# Substitutions in a minibinder against Cutibacterium MarR

The target was the DNA-binding transcriptional repressor MarR from Cutibacterium.

Target sequence: MQSTPESRGNLGAEAAETDSAQSMSSPGQGTTDTVPALSAEEELIWRSWLAGTHRLASYLNEQLRLDGLDFTQYEILANLSTAPEGRLSMTTLADLVRQDRSCLVQTISRMEVDGLVSRTADPHDRRGVAASITERGQAVVEQATPHHIRAMRRILIDIVDPEDLNAVGRVMQAILTAEI

Starting minibinder sequence: MEEIREELKREFARLFAEGKFGSLEHDPEGRRLKERAREVAREAGKNEEVFLYAIVSAGLYLAIKSR

Predicted complex (target, then binder):
């Protein structure tokens, strides 16, 4: 009668263990098989990481859309806002926002239609194009920035102990500097 | 102004390379650098929070790229 599914924790553990039988291998165990499986703990961390980062990105984009932006558009405006004369070459801007050139051109075209940026010839490269923030773009990024910071605090910064947040920083640094 | 902005980027990049990645607010040098960045923004007539956001991000990418 009691066989209540008190197994909330068991449910999660059982799901992870079911798929990770091969993860019983110790580090360096792959002498017979070519690729060692993730341990149950490693798989749980990995799945949590993927779900968590997806949720972060979705939430931040949702909040920025209330100001008429998505994350990439916010990054473009922020970088232009700090640039000399509010202007950057398309090449420089693509590097800063980590977008390939064709995707950036499409994004800038939409932002130009919305009056947030304008395109001009690059004064330092006769074949290049530069993007400039407009007065409206400056107003929008200034309005959006406190909302964006609040969103970052609500989804991450204020809900994680400082020690754990520092550990996340170390994990990110390891990933960003890894030679792959 | 461009010289000062580039100097700020390099200073943030240095702090990140030294492993002060997630503790900028708790490091005295990091706090001072953030306040200096705000001061530079004010003197240039730039929004302080937008400027700080962008310059810290640029410092991070500089630290990664300079490997």
């Amino acid at each position: 009668m009691q066989s209540t599914p008190e197994s909330r924790g068991n449910l999660g553990a059982e799901a992870a263990e079911t798929d990770s039988a091969q993860s019983m291998s110790s580090p360096g165990q792959g002498t017979t098989d070519t690729v060692p499986a993730l341990s149950a703990e490693e798989e749980l961390i990995w799945r949590s990481w993927l779900a968590g980062t997806h949720r972060l990105a979705s939430y931040l984009n949702e909040q920025l859309r209330l100001d008429g932006l998505d994350f990439t558009q916010y990054e473009i405006l922020a970088n232009l806002s700090t640039a000399p004369e509010g202007r950057l070459s398309m090449t420089t801007l693509a590097d800063l926002v980590r977008q390939d050139r064709s995707c950036l051109v499409q994004t800038i075209s939409r932002m130009e239609v919305d009056g947030l940026v304008s395109r001009t010839a690059d004064p330092h490269d006769r074949r290049g194009v530069a993007a400039s923030i407009t007065e409206r773009g400056q107003a929008v990024v200034e309005q959006a920035t406190p909302h964006h910071i609040r969103a970052m605090r609500r989804i991450l910064i204020d809900i994680v102990d400082p020690e754990d947040l520092n550990a996340v920083g170390r994990v990110m640094q390891a990933i960003l500097t890894a030679e792959i | 102004m461009e010289e000062i902005r580039e100097e700020l980027k390099r200073e943030f990049a240095r702090l990140f390379a030294e492993g002060k990645f997630g503790s900028l607010e708790h490091d005295p040098e990091g706090r001072r650098l953030k306040e200096r960045a705000r001061e530079v923004a004010r003197e240039a007539g730039k929004n302080e929070e937008v400027f700080l956001y962008a310059i810290v991000s640029a410092g991070l990418y500089l630290a990664i790229k300079s490997r």

All structures and effects described here are model predictions, and none has been checked by experiment.

## N47R

The first candidate replaced the binder's loop residue Asn47, which rested against target Glu142. The substitution was predicted to weaken binding, and the complex could not be modelled with confidence. Arginine might have paired with the glutamate, but its long side chain may not have fitted this position. The starting design remained the current lead.

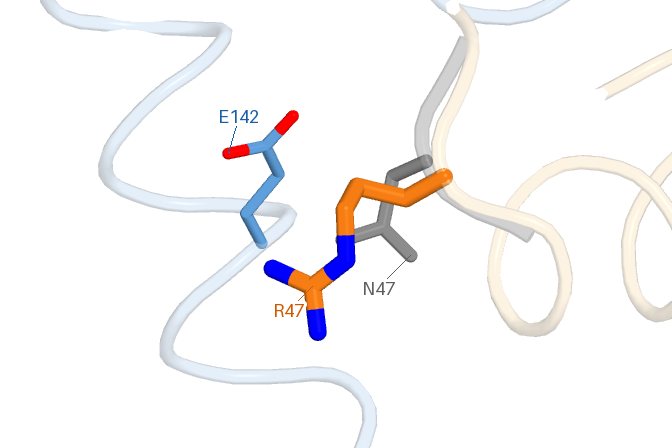
N47R beside target Glu142, with the old side chain in gray, the new one in orange and target residues in blue. Dashes in these pictures mark polar contacts in a single prediction; only those that persist from model to model count as bonds in the text.

## N47F/F51S/A54N

This candidate changed Asn47 together with two residues in the binder's third helix: Phe51, which touched target Thr82, and Ala54, which touched target Ala78 and Thr82. Predicted binding weakened greatly, and no reliable arrangement of the two proteins emerged. Losing an aromatic contact or crowding position 54 could have been responsible, but the effects could not be separated. None was retained.

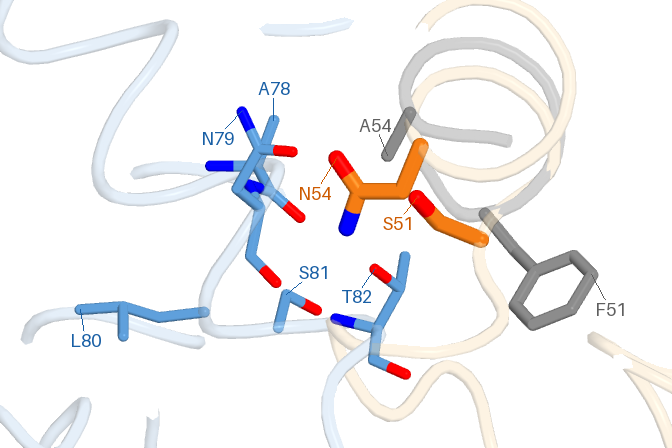
A54N and F51S laid onto the earlier design's pose, near target Ala78, Asn79, Ser81 and Thr82.

## A54G

Here only binder Ala54 was changed, removing the methyl group that faced target Ala78 and Thr82. This was predicted to strengthen binding, and the candidate became the current lead.

Gly54 itself only grazed target Ala78, Asn79 and Thr82, but contacts appeared elsewhere: binder Ile55 met target Thr82, binder Phe16 met target Leu176, and binder Phe21 met target Arg170. Glycine usually destabilizes a helix, but here the missing side chain probably let the helix settle better against the target.

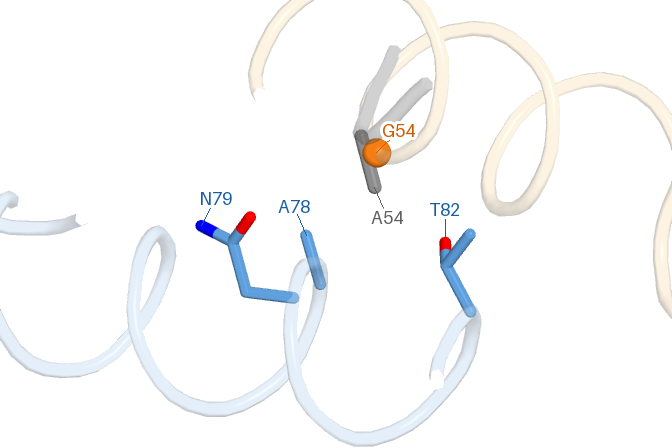
A54G facing target Ala78, Asn79 and Thr82.

## A17Q/E18L/I55Q

In the binder's first helix, Ala17 formed a backbone hydrogen bond with target Gln173, and Glu18 brushed the same residue. Ile55, in the third helix, lay against target Thr82. Replacing all three was predicted to weaken binding, so the current lead was kept.

Gln17 and Gln55 made only marginal contact, and Leu18 made none consistently. Binder Phe16 also lost its packing with target Gln173 and Leu176, as did binder Phe21 with target Arg170. The region around Gln173 appeared to have loosened, though no single substitution could be blamed.

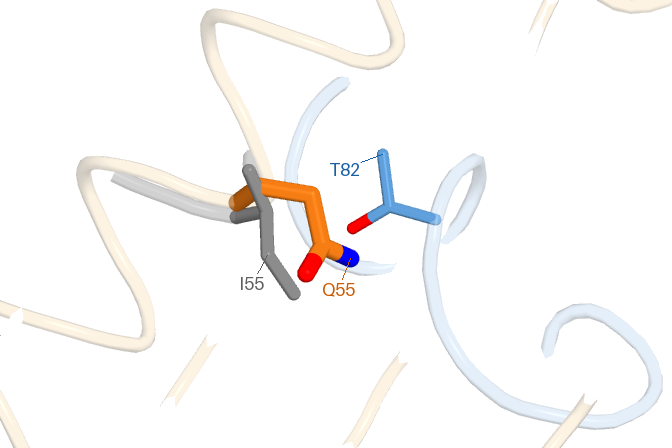
I55Q next to target Thr82.

## S57N

Ser57, in the binder's third helix, was only just in contact with target Asn79. With asparagine in its place, binding was predicted to strengthen, and this candidate took over as the current lead.

Asn57 formed hydrogen bonds with target Asn79 and the backbone of target Leu96, while binder Val50 gained a backbone hydrogen bond with target Thr82. The longer amide side chain, which can both donate and accept hydrogen bonds, likely reached partners too distant for serine.

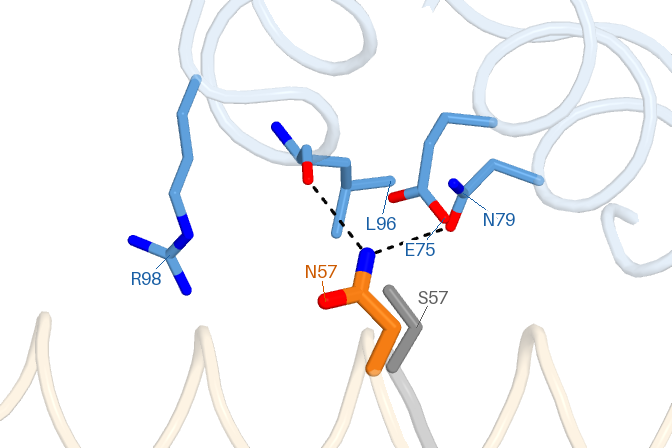
S57N among target Glu75, Asn79, Leu96 and Arg98.

## Y53V

Tyr53, also in the binder's third helix, lay against target Tyr74, Glu75, Ala78 and His148 and formed a hydrogen bond with Glu75. Substituting valine left predicted binding essentially unchanged, and the current lead kept its tyrosine.

Val53 contacted only target Ala78, and binder Glu49 lost contact with target Ile149. The contacts did not explain why so much could be removed at no evident cost.

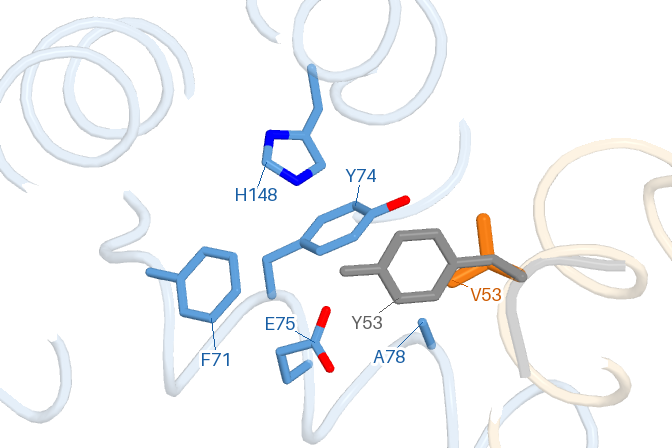
Y53V near target Tyr74, Glu75, Ala78 and His148.

## V50K

Binder Val50, early in the third helix, sat among target Ala78, Val141, Glu142 and Thr145 and made the backbone hydrogen bond with Thr82. Lysine at this position was predicted to weaken binding severely and was not adopted.

The complex could no longer be placed with confidence. A long, charged side chain was probably unsuited to this compact, largely nonpolar site, even with Glu142 nearby.

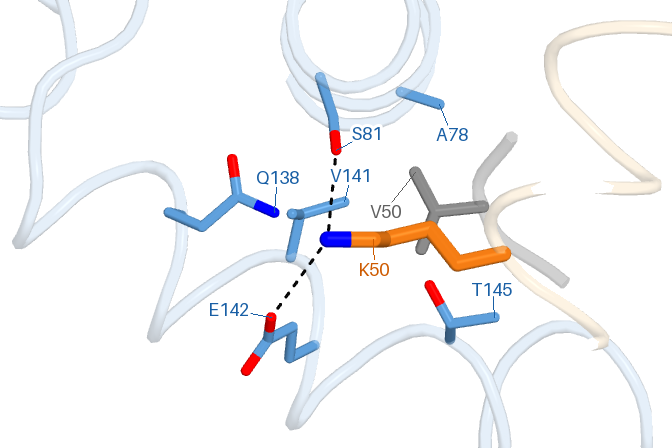
V50K among target Ala78, Val141, Glu142 and Thr145.

## F21P

Phe21, in the loop after the binder's first helix, covered target Gly169, Arg170 and Gln173. Its replacement by proline was predicted to weaken binding greatly, and the current lead stood.

Pro21 reached only Gln173. The backbone hydrogen bond between binder Ala17 and target Gln173 disappeared, along with the contact between binder Tyr53 and target His148. A glycine leaves room on a helix surface for a flat aromatic ring, and proline probably could not fill that space. It may also have distorted the loop.

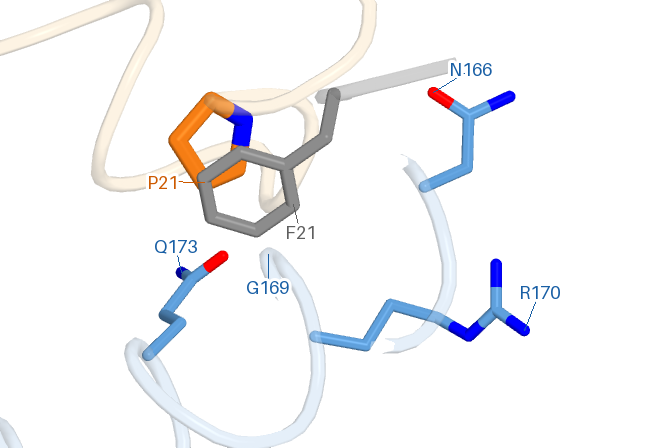
F21P opposite target Gly169, Arg170 and Gln173.

## Y53I

This candidate returned to binder Tyr53, with its contacts to target Tyr74, Glu75, Ala78 and His148, and introduced isoleucine. No appreciable change in binding was predicted, and tyrosine again stayed.

Ile53 only skimmed target Tyr74, Ala78 and Thr145. Together with the valine result, this suggested that neither the ring nor its hydrogen bond to Glu75 was essential.

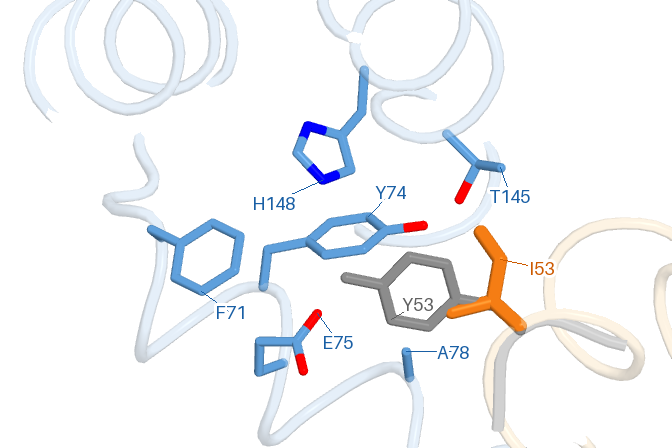
Y53I near target Tyr74, Glu75, Ala78, Thr145 and His148.

## F21L/F51D/L60V

Three hydrophobic binder residues were changed: Phe21 over target Gly169, Arg170 and Gln173; Phe51 against target Thr82; and Leu60, which lightly touched target Arg98 and Leu176 from the third helix. The combination was predicted to weaken binding sharply and was discarded.

Leu21 had no stable target contact, while Asp51 and Val60 only brushed target Thr82 and Arg98, respectively. Binder Arg5, Val50 and Tyr53 also lost interactions with target Pro84, Thr82 and His148, in that order. The loss of Phe21 was a plausible contributor, given the proline result, but a charge at position 51 or a shorter residue at 60 could also have mattered.

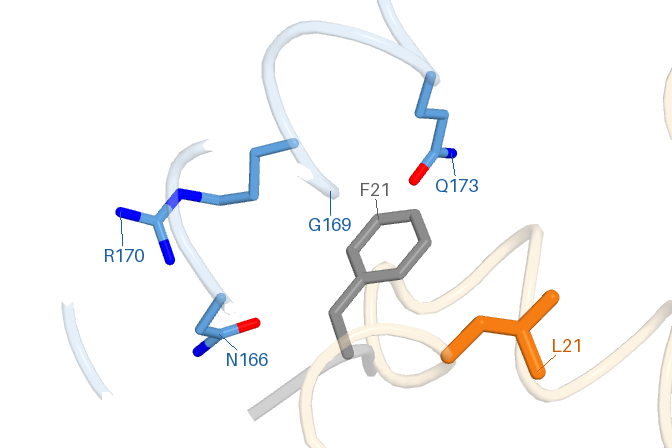
F21L opposite target Gly169, Arg170 and Gln173.

## A17E/A44L/K46L

Binder Ala17 made its backbone hydrogen bond with target Gln173, Ala44 in the second helix had no consistent target contact, and Lys46 in the following loop formed a hydrogen bond with the backbone of target Ser81. Together, the substitutions were predicted to strengthen binding, and all three entered the current lead.

Glu17 preserved the backbone bond, Leu44 remained off the interface, and Leu46 only grazed Ser81. Binder Tyr53 gained contact with target Met152. These changes did not clearly explain the improvement, which could not be assigned to any one substitution.

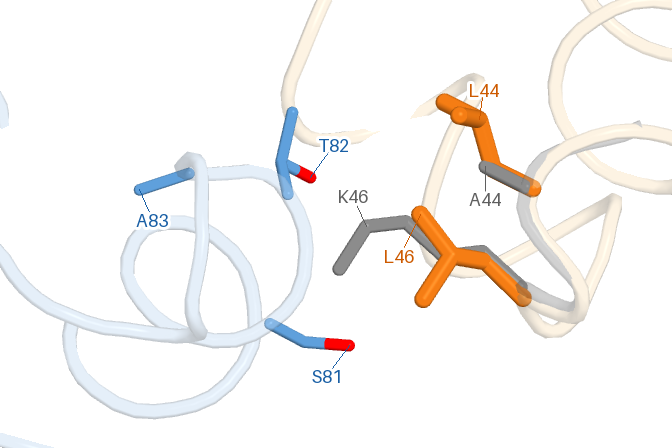
K46L and A44L, shown with target Ser81, Thr82 and Ala83.

## R5K

Arg5, in the binder's first helix, lay against target Pro84 and formed a hydrogen bond with the backbone of target Thr82. Lysine was predicted to weaken binding by a large margin, so arginine was kept.

Lys5 retained the positive charge and the hydrogen bond but lost the Pro84 contact. Farther away, binder Glu17, Phe21 and Tyr53 lost interactions with target Gln173, Arg170 and Met152, respectively. Arginine's flat guanidinium group may have steadied the binder against the proline in a way lysine could not.

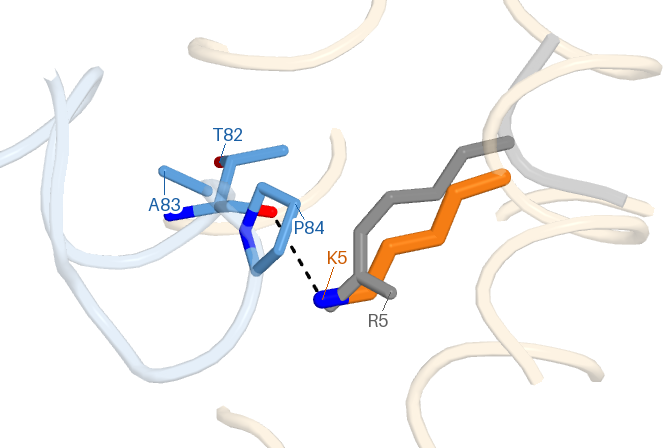
R5K beside target Thr82, Ala83 and Pro84.

## F16L

Phe16, in the binder's first helix, contacted target Gln173, Leu176 and Thr177 and made a backbone hydrogen bond with Gln173. Leucine was predicted to weaken binding and was not carried forward.

Leu16 kept only the backbone bond, and the same Glu17, Phe21 and Tyr53 interactions were lost as with R5K. Although hydrophobic, leucine was probably too small to span the surface covered by the ring.

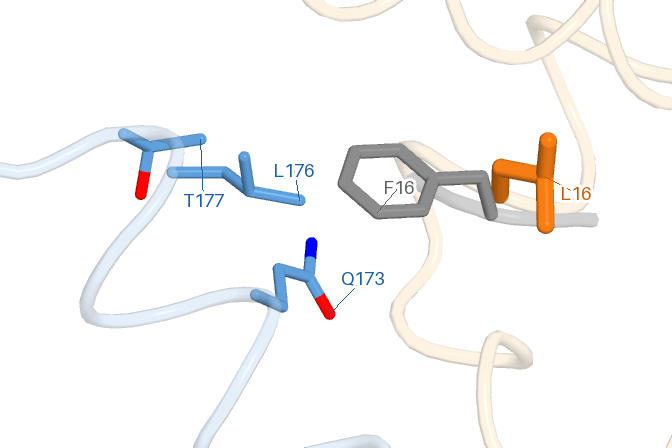
F16L near target Gln173, Leu176 and Thr177.

## F21N/Y53F/R67Q

This candidate altered binder Phe21, over target Gly169, Arg170 and Gln173; Tyr53, which contacted target Tyr74, Glu75, Ala78, His148 and Met152; and the terminal Arg67, against target Thr177. A large weakening of binding was predicted, and the current lead was unchanged.

Asn21 made no lasting target contact, and binder Glu17 lost its bond with target Gln173. Phe53 kept the Tyr74, Glu75 and Ala78 contacts without the hydrogen bond, while Gln67 still touched Thr177. Because position 53 had tolerated larger changes, F21N was the likeliest cause, although it was not tested alone.

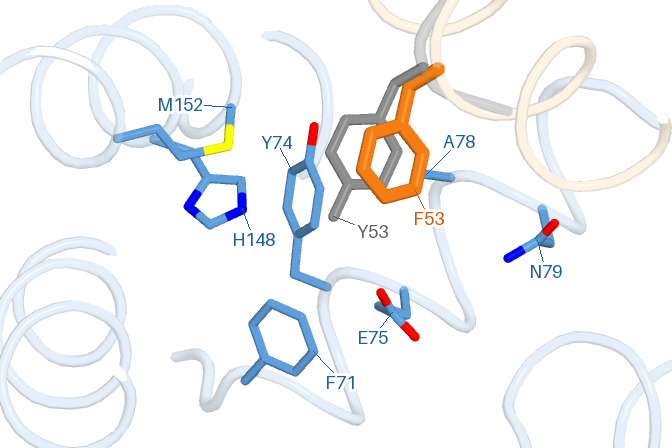
Y53F among target Tyr74, Glu75, Ala78, His148 and Met152.

## N57T

In the current lead, binder Asn57 formed hydrogen bonds with target Asn79, Arg98 and the Leu96 backbone. Changing it to threonine was predicted to weaken binding greatly, and asparagine was retained.

Thr57 made only faint contact with target Glu75 and Asn79. A new salt bridge between binder Lys65 and target Asp95 did not compensate. Like the original serine, threonine seemed too short to supply the amide's hydrogen bonds.

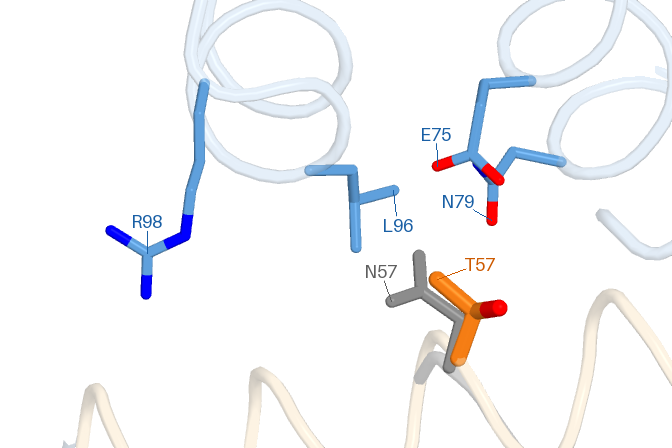
N57T among target Glu75, Asn79, Leu96 and Arg98.

## I64R

Ile64, late in the binder's third helix, rested against target Leu176. Predicted binding weakened with arginine here, and the substitution was dropped.

Arg64 still touched Leu176 but brought its positive charge close to target Arg98, and binder Tyr53 lost contact with target Met152. Repulsion between the two arginines was a likely cause.

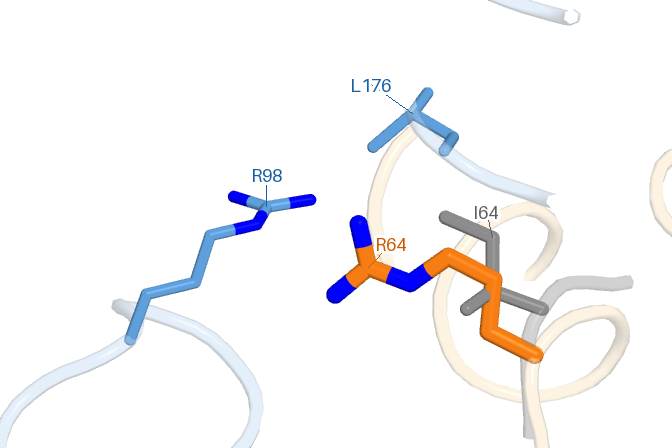
I64R near target Arg98 and Leu176.

## The resulting design

The best design carried A17E/A44L/K46L/A54G/S57N. It was predicted to bind far more strongly than the starting design, with a confidently modelled interface.

Final sequence: MEEIREELKREFARLFEEGKFGSLEHDPEGRRLKERAREVARELGLNEEVFLYGIVNAGLYLAIKSR

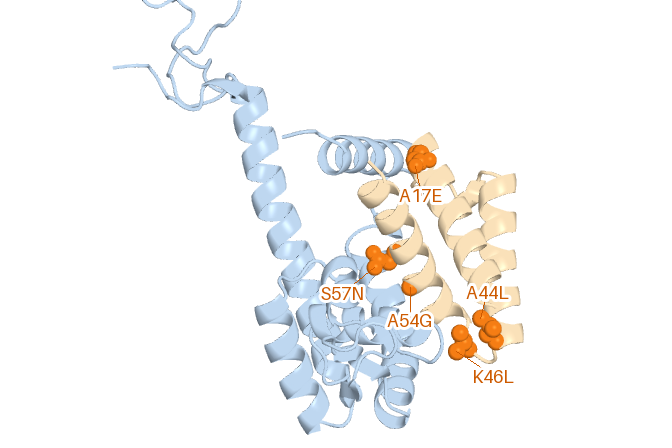
The final complex, with the target in pale blue, the binder in pale orange and the side chains that differ from the start as orange spheres.

## What the predictions favored against MarR

Along the binder's third helix, the predictions favored compact, nonpolar valine at position 50, facing target Ala78 and Val141, and glycine at 54, where space appeared tight. Position 57 called for asparagine, whose amide reached target Asn79, Leu96 and Arg98. Uncharged isoleucine suited position 64, beside target Leu176. Binder Tyr53, despite its many contacts, could be exchanged for valine or isoleucine with little predicted effect.

Outside that helix, the predictions favored phenylalanine at binder positions 16 and 21, covering the target surface from Gly169 to Thr177, and arginine at 5, against target Pro84. Glu17, Leu44 and Leu46 in the binder were supported only as a group.

The changes to avoid were smaller, nonaromatic residues at 16 and 21, lysine at 5 or 50, arginine at 47, a short hydroxyl side chain at 57, and a positive charge at 64, close to target Arg98.